Side-chain swaps in a minibinder against an ESAT-6-like protein

The starting design is a 63-residue minibinder with two helices: MSEEEIKEEKKEAENILDNDIEEAEEAIDEFEESDDEGLAFILPPIVGIFKKYKKYLEKLLKL

Its target is an ESAT-6-like protein from Pseudonocardiaceae: MAGFQTGAPELRTAAGEMVNTNTELQGTLRNLANEVQAVSGMWKGQAEAAFQQLMTRFQEDAAKLNESLMNISEAVTGSADAYEQQEEDAAQSVSAIQNMLG

Computed backbone of the complex, before any changes:
Amino acid sequence: MAGFQTGAPELRTAAGEMVNTNTELQGTLRNLANEVQAVSGMWKGQAEAAFQQLMTRFQEDAAKLNESLMNISEAVTGSADAYEQQEEDAAQSVSAIQNMLG
Amino acid sequence: MSEEEIKEEKKEAENILDNDIEEAEEAIDEFEESDDEGLAFILPPIVGIFKKYKKYLEKLLKL
């Protein structure tokens, strides 16, 4: 398992930076949408509606980018980063399966 | 994942980022023409984050 050791520490760091950047992106999108809505009396309905549609689309794209990141990271690094991410995803998947069976 | 599949995932992610950057920049122009010019100031930070994401994506494949 020599290929599992430190061959990807920079890869782990870069993947982590991208995940953090993705989280920042999604949070910023929601915060800005909320700020615009908080002053909805100042906006024309057309401009605010277009802005909110854009924010929703960008949030969806951020989720797609995160999935692409996980796929690329797994392929490039072998299994190292994928193991850590799979533990988090597995915990969430277990919760989702439990809800389905409920 | 094959070398071709990695290339396709990177290309798709880059297309998403490029498309969103372009849409945000077009929306800035649209909002500047509207009565709600303040919306145009809200989008540039989002463009910056998209560009940062793209930069890290390119960095990831160099390692």
């Amino acid at each position: 398992m020599a290929g599992f050791q430190t061959g990807a520490p920079e890869l782990r760091t870069a993947a982590g930076e991208m995940v953090n950047t993705n989280t920042e992106l999604q949070g910023t999108l929601r915060n800005l949408a909320n700020e615009v809505q908080a002053v909805s009396g100042m906006w024309k309905g057309q401009a605010e509606a277009a802005f909110q549609q854009l924010m929703t689309r960008f949030q969806e794209d951020a989720a797609k980018l995160n999935e692409s990141l996980m796929n690329i990271s797994e392929a490039v690094t072998g299994s190292a980063d994928a193991y850590e991410q799979q533990e988090e995803d597995a915990a969430q998947s277990v919760s989702a399966i439990q809800n389905m069976l409920g | 994942m094959s070398e071709e599949e990695i290339k396709e995932e990177k290309k798709e992610a880059e297309n998403i980022l490029d498309n969103d950057i372009e849409e945000a920049e077009e929306a800035i122009d649209e909002f500047e023409e509207s009565d709600d010019e303040g919306l145009a100031f809200i989008l540039p930070p989002i463009v910056g984050i998209f560009k940062k994401y793209k930069k890290y994506l390119e960095k990831l494949l160099k390692l």

Binder helix 1 runs along the target from A75 past L65 and F58 to A47, and the connecting loop meets target W43 and K44. Helix 2 returns along a largely nonpolar stripe that includes target F51, L32, L25 and M18. All structures and binding outcomes here come from computation, not from experiment. Each variant is compared with the parent sequence, the best design up to that point.

I16F/A24V is a poorer predicted binder than the starting design. Both larger side chains keep their old partners: target D61, K64 and L65 for position 16, and target F58 for position 24. Binder D36 loses its hydrogen bond to the target K44 backbone. The contacts explain little, though the added bulk may fit less comfortably.

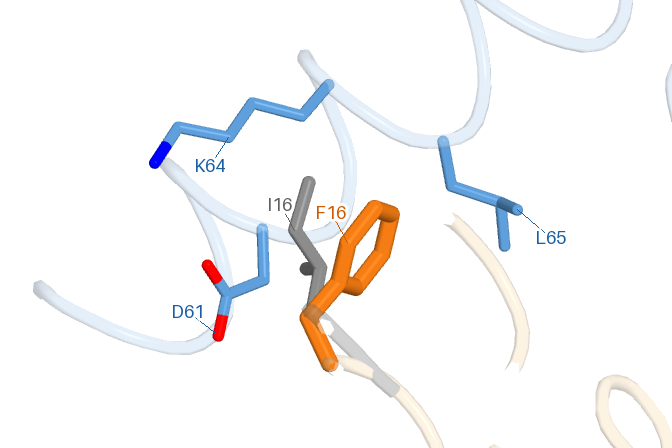
I16F beside target D61, K64 and L65, with the old side chain gray, the new one orange and target residues blue. Each close-up shows one of several predicted models, with close polar atoms joined by dashes; the text counts only contacts that most of the models share.

L39Y/L43V is less likely to bind, by the model. Binder L39 nestles among target V36, W43, A47 and F51, whereas tyrosine reaches only A47. The shorter valine at 43 gives up target F51 and L54. Leucine's shape seems to suit this nonpolar patch, although either swap could be responsible.

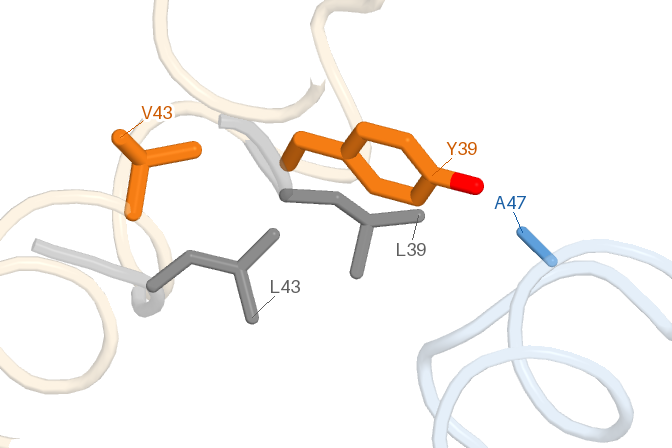
L39Y/L43V near target A47, with the old binder overlaid on the new pose.

K10R/F31P gives a poorer predicted binder. Arginine at 10 only grazes target I72, as lysine does. Proline loses the hold of binder F31 on target A47, A50 and F51 and, lacking a backbone NH, may also disturb helix 1, making it the likelier cause.

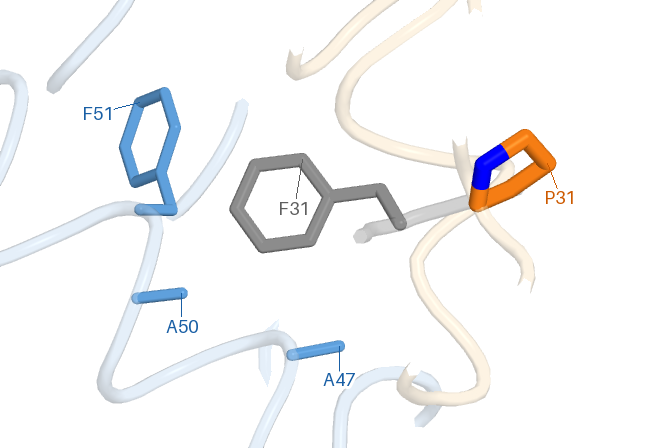
F31P with target A47, A50 and F51.

With I6F/E9R, the model finds binding less likely. Phenylalanine at 6 keeps target V76 but leaves A75. Arginine at 9 still lies against target I72, without the glutamate's hydrogen bonds to target S68 and N71. Both swaps appear to add bulk without finding new partners.

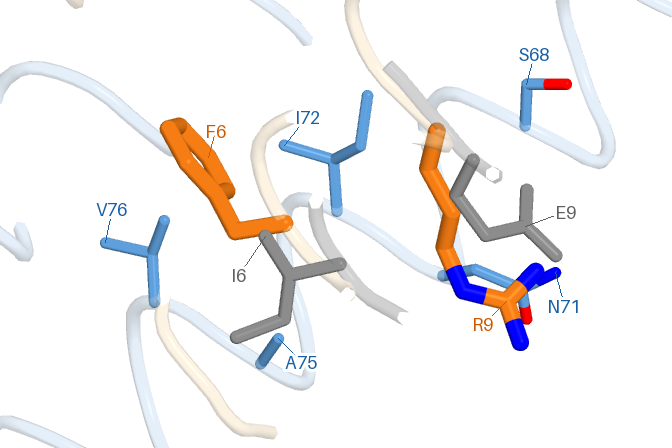
I6F/E9R with target S68, N71, I72, A75 and V76.

E9T/K10L is a better predicted binder and becomes the parent sequence. Threonine also gives up the hydrogen bonds at position 9, but rests against target S68 and I72. Leucine settles onto I72, which lysine hardly reaches, so nonpolar cover may outweigh the lost bonds. Near the loop, hydrogen bonding to target K44 passes from binder D36 to the backbone of binder S34.

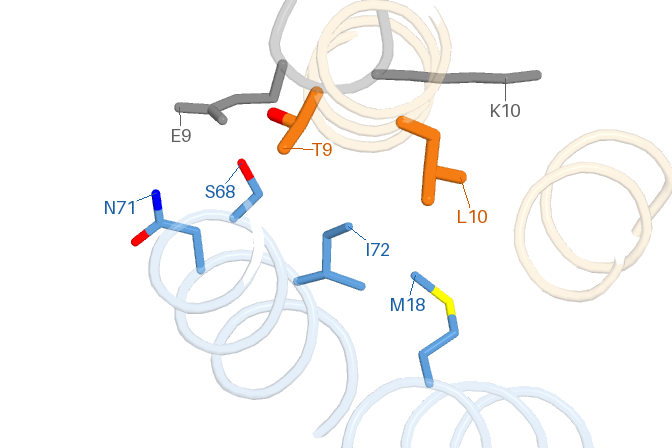
E9T/K10L with target M18, S68, N71 and I72.

L17F/L43F is a much poorer predicted binder. Position 17 stays on target L65, and the ring at 43 adds target F58 to F51 and L54. However, binder S34 and D36 lose contacts with target K44, and binder L39 leaves target V36. The larger rings may wedge this end of the interface apart.

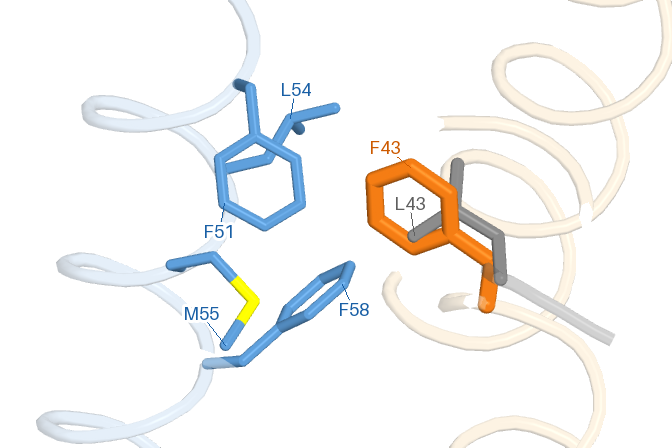
L43F among target F51, L54, M55 and F58.

By the model, S34Q/D36F is less likely to bind. The backbone hydrogen bond from position 34 to target K44 disappears, and phenylalanine at 36 keeps target A47 but loses K44. Binder F31 also slips off A47. An aromatic ring is plausibly a less suitable neighbour for the lysine than a negatively charged aspartate.

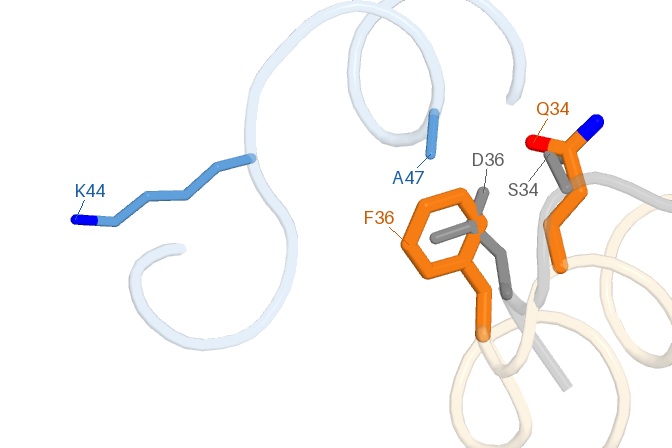
S34Q/D36F beside target K44 and A47.

A24P/L39K makes a far poorer predicted binder, and the pose shifts. Position 24 moves from target F58 to L54 and M55, while lysine at 39 retains only target W43 from the leucine's patch. Binder L10 and L17 lose their partners as other helix 1 contacts form. A mid-helix proline and a charge in a nonpolar site could each be to blame.

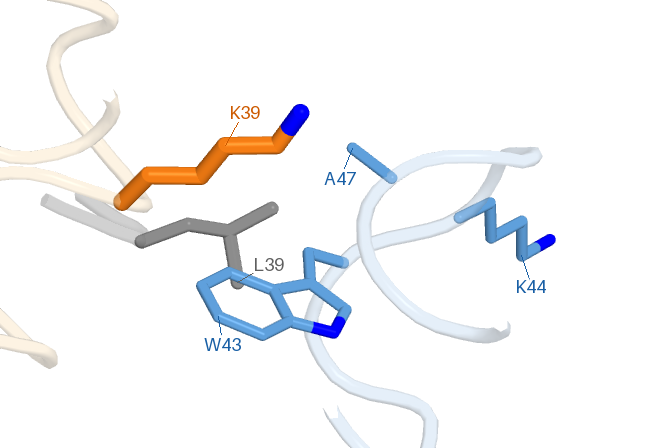
L39K near target W43, K44 and A47, with the old binder overlaid on the new pose.

E23A/L60A is more likely to bind, by the model, and both swaps are carried forward. Position 23 trades a salt bridge with target R57 for contact with target F58, and the backbone of binder N19 now hydrogen bonds to R57. Alanine at 60 only skims target L11, A14 and M18, where leucine makes fuller contact. Smaller side chains may let the helices seat better, but the separate effects are unknown.

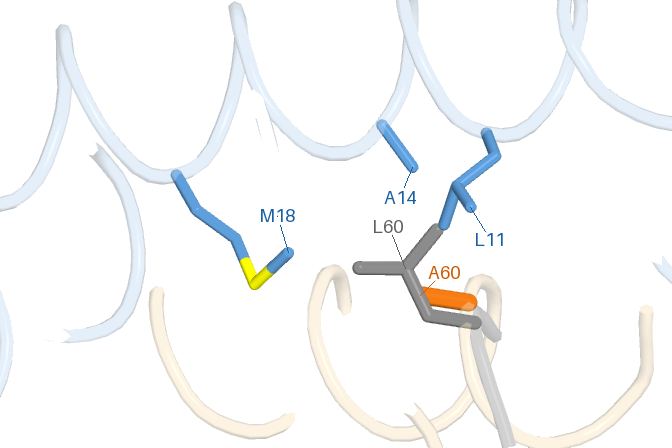
L60A with target L11, A14 and M18.

F31L/I49Q is a poorer predicted binder than this new parent sequence. Leucine at 31 keeps target F51 and exchanges A47 for W43. Glutamine at 49 stays by target E24 and T28 but loses L25, a nonpolar partner that probably prefers isoleucine. The loop contacts also rearrange, with binder D36 trading a salt bridge to target K44 for hydrogen bonds to the target backbone.

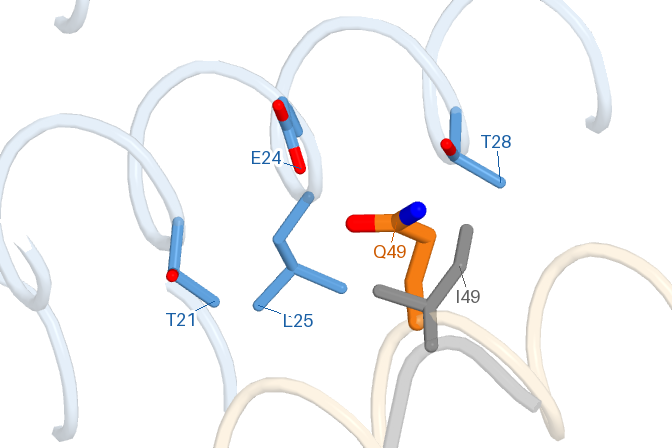
I49Q with target T21, E24, L25 and T28.

The model makes I16F/D36K much less likely to bind. Phenylalanine at 16 again meets the same target D61, K64 and L65 as isoleucine. Lysine at 36 lies against target W43 and A47, but the salt bridge to target K44 is gone. Repulsion between the lysines is a reasonable explanation, though I16F may contribute.

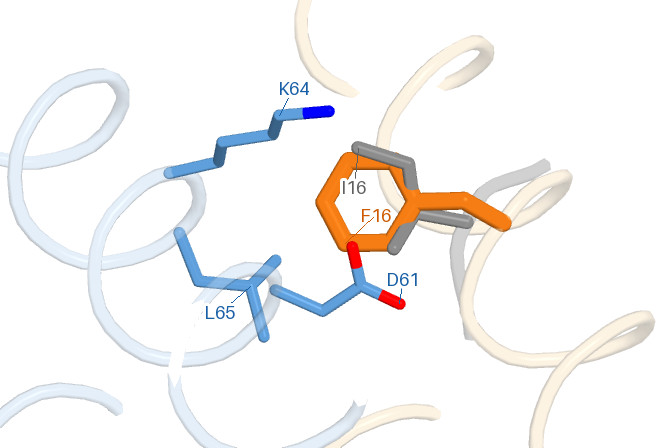
I16F against target D61, K64 and L65.

L39V/Y56I is a much poorer predicted binder. Valine at 39 holds target W43 and F51 but falls short of V36 and A47, and the binder's salt bridge and S34 hydrogen bond to target K44 are lost. Isoleucine at 56 adds target A14 and M18 to E17. That gain apparently cannot offset the losses near the loop.

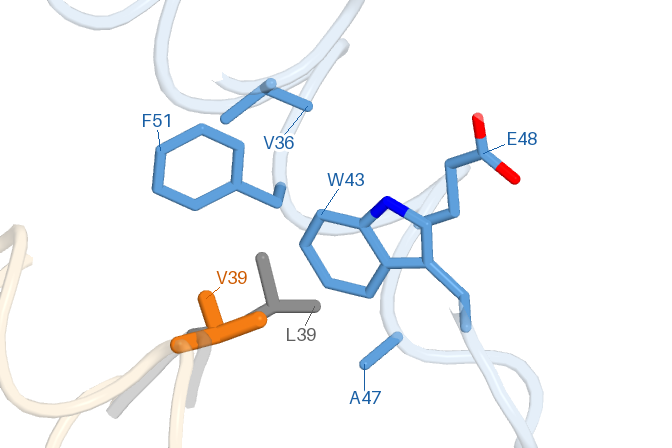
L39V among target V36, W43, A47, E48 and F51.

With L17G/S34I, binding is far less likely by the model. Glycine removes the side chain that meets target L65 and probably loosens helix 1. Isoleucine at 34 makes no lasting contact, and both it and binder D36 let go of target K44. Since the bond from 34 uses the backbone, its loss suggests a change in local geometry.

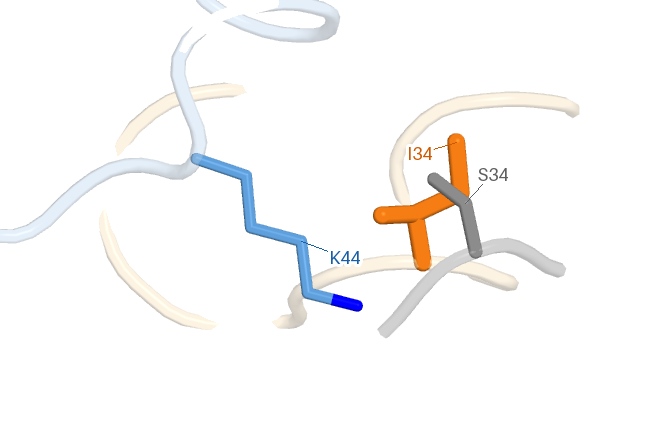
S34I beside target K44.

E3Q/I46K yields a far poorer predicted binder. Position 3 touches target F4 either way. Binder I46 sits among target L29, L32, M55 and F58; lysine keeps only L32 of these, meets target T28 and forms a salt bridge with target E35. The new charge pair seems a poor exchange for filling the hydrophobic centre.

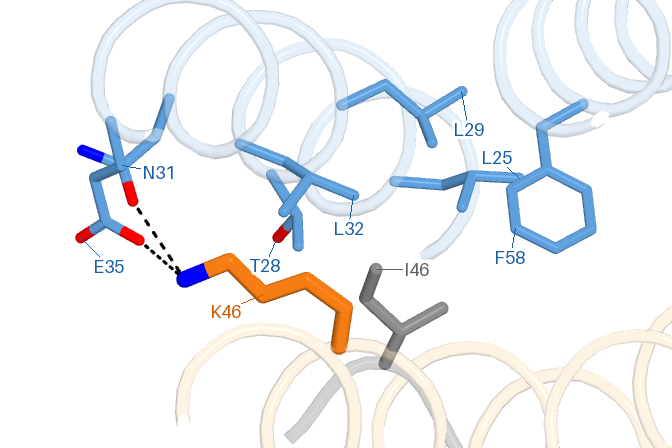
I46K with target T28, L29, L32, E35 and F58.

A13M/I42M is a better predicted binder and takes over as the parent sequence. Alanine at 13 scarcely reaches target L65, while methionine extends across target L65, S68 and L69. Methionine at 42 keeps target L32 and F51 and adds V36 and W43. Long, flexible nonpolar chains appear to fill unused space, though neither swap is tested alone.

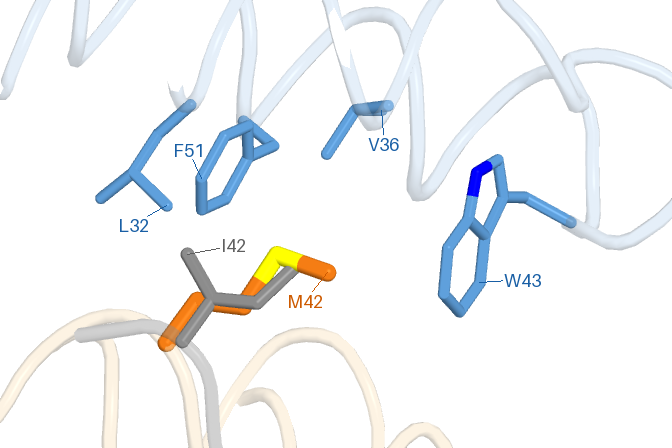
I42M among target L32, V36, W43 and F51.

I46G/L63H is less likely to bind, by the model. Glycine vacates the site lined by target L29, L32, M55 and F58, and merely brushes target L25. Histidine at the binder's C terminus keeps target E10 but loses L11. Both swaps remove nonpolar contact, which probably accounts for the decline.

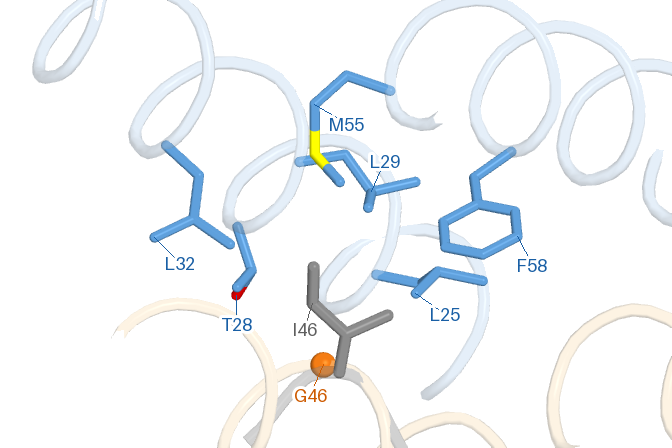
I46G with target L25, L29, L32, M55 and F58.

A24V/L57R comes out as a much poorer predicted binder. Valine at 24 again touches only target F58, while arginine at binder position 57 loses the leucine's contact with target M18. The binder's backbone hydrogen bonds to target R57 and K44 also go. Crowding at 24 and a charge replacing nonpolar contact may both matter.

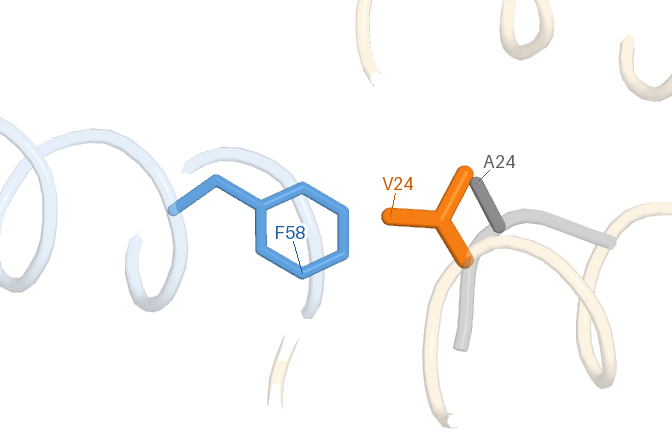
A24V against target F58.

F31L/Y53F is far less likely to bind, according to the model. Leucine at 31 keeps target F51 but loses A47 and A50. Phenylalanine at 53 occupies much the same site as tyrosine, exchanging target L25 for L69, but has no hydroxyl to hydrogen bond with target N22. The salt bridge to target K44 also breaks. Both the missing ring and the missing hydroxyl could contribute.

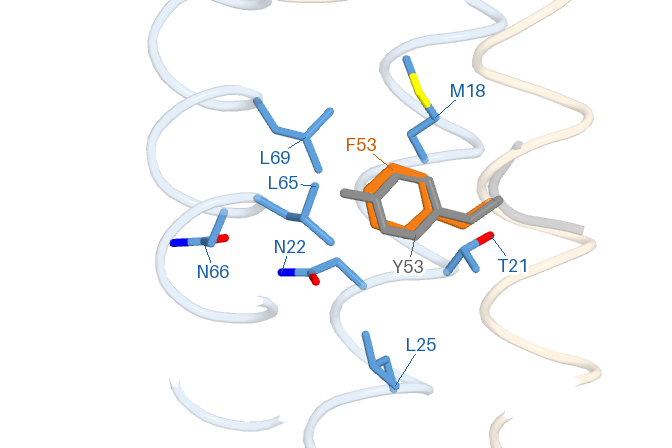
Y53F with target M18, T21, N22, L25, L65 and L69.

F31Y/Y53I is a poorer predicted binder. Tyrosine at 31 loses target A50 but stays on target A47 and F51 and hydrogen bonds to their backbone. Isoleucine at 53 loses target L25, L65 and the hydrogen bond to N22, and the salt bridges to target E24 and K44 disappear. A ring at 53 may be needed to span both target helices.

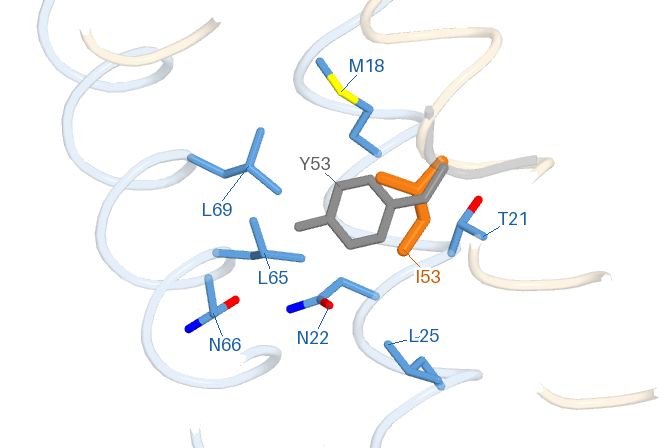
Y53I with target M18, T21, N22, L25 and L65.

The best design overall carries E9T/K10L/A13M/E23A/I42M/L60A. It is a far better predicted binder than the start, and its interface is modelled with confidence.

Final sequence: MSEEEIKETLKEMENILDNDIEAAEEAIDEFEESDDEGLAFMLPPIVGIFKKYKKYLEKALKL

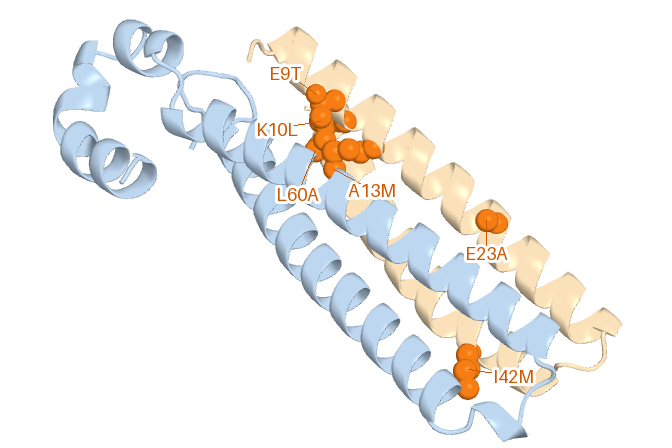
The final complex, with the target pale blue, the binder pale orange and side chains changed from the start as orange spheres.

For this target, the predictions favor a continuous nonpolar face with closely fitted side chains. On binder helix 2, that means leucine at 39 and 43 and methionine at 42 around target F51, isoleucine at 46 between target L32 and F58, and nonpolar residues at 49 and 57. Binder Y53 offers both a ring and a hydrogen bond to target N22. On helix 1, they favor T9 and L10 over target I72, M13 and L17 by target L65, small alanines at 23 and 24 against target F58, and F31 beside target F51. Near the loop, binder S34 and an acidic residue at 36 suit target K44.

The predictions disfavor positive charge at binder positions 36, 39, 46 and 57, proline or glycine at helical contact sites, aromatic rings at 16, 17, 39 and 43, and smaller side chains at 31, 39, 43 and 53. Because the swaps come in pairs, each single-position preference remains an inference.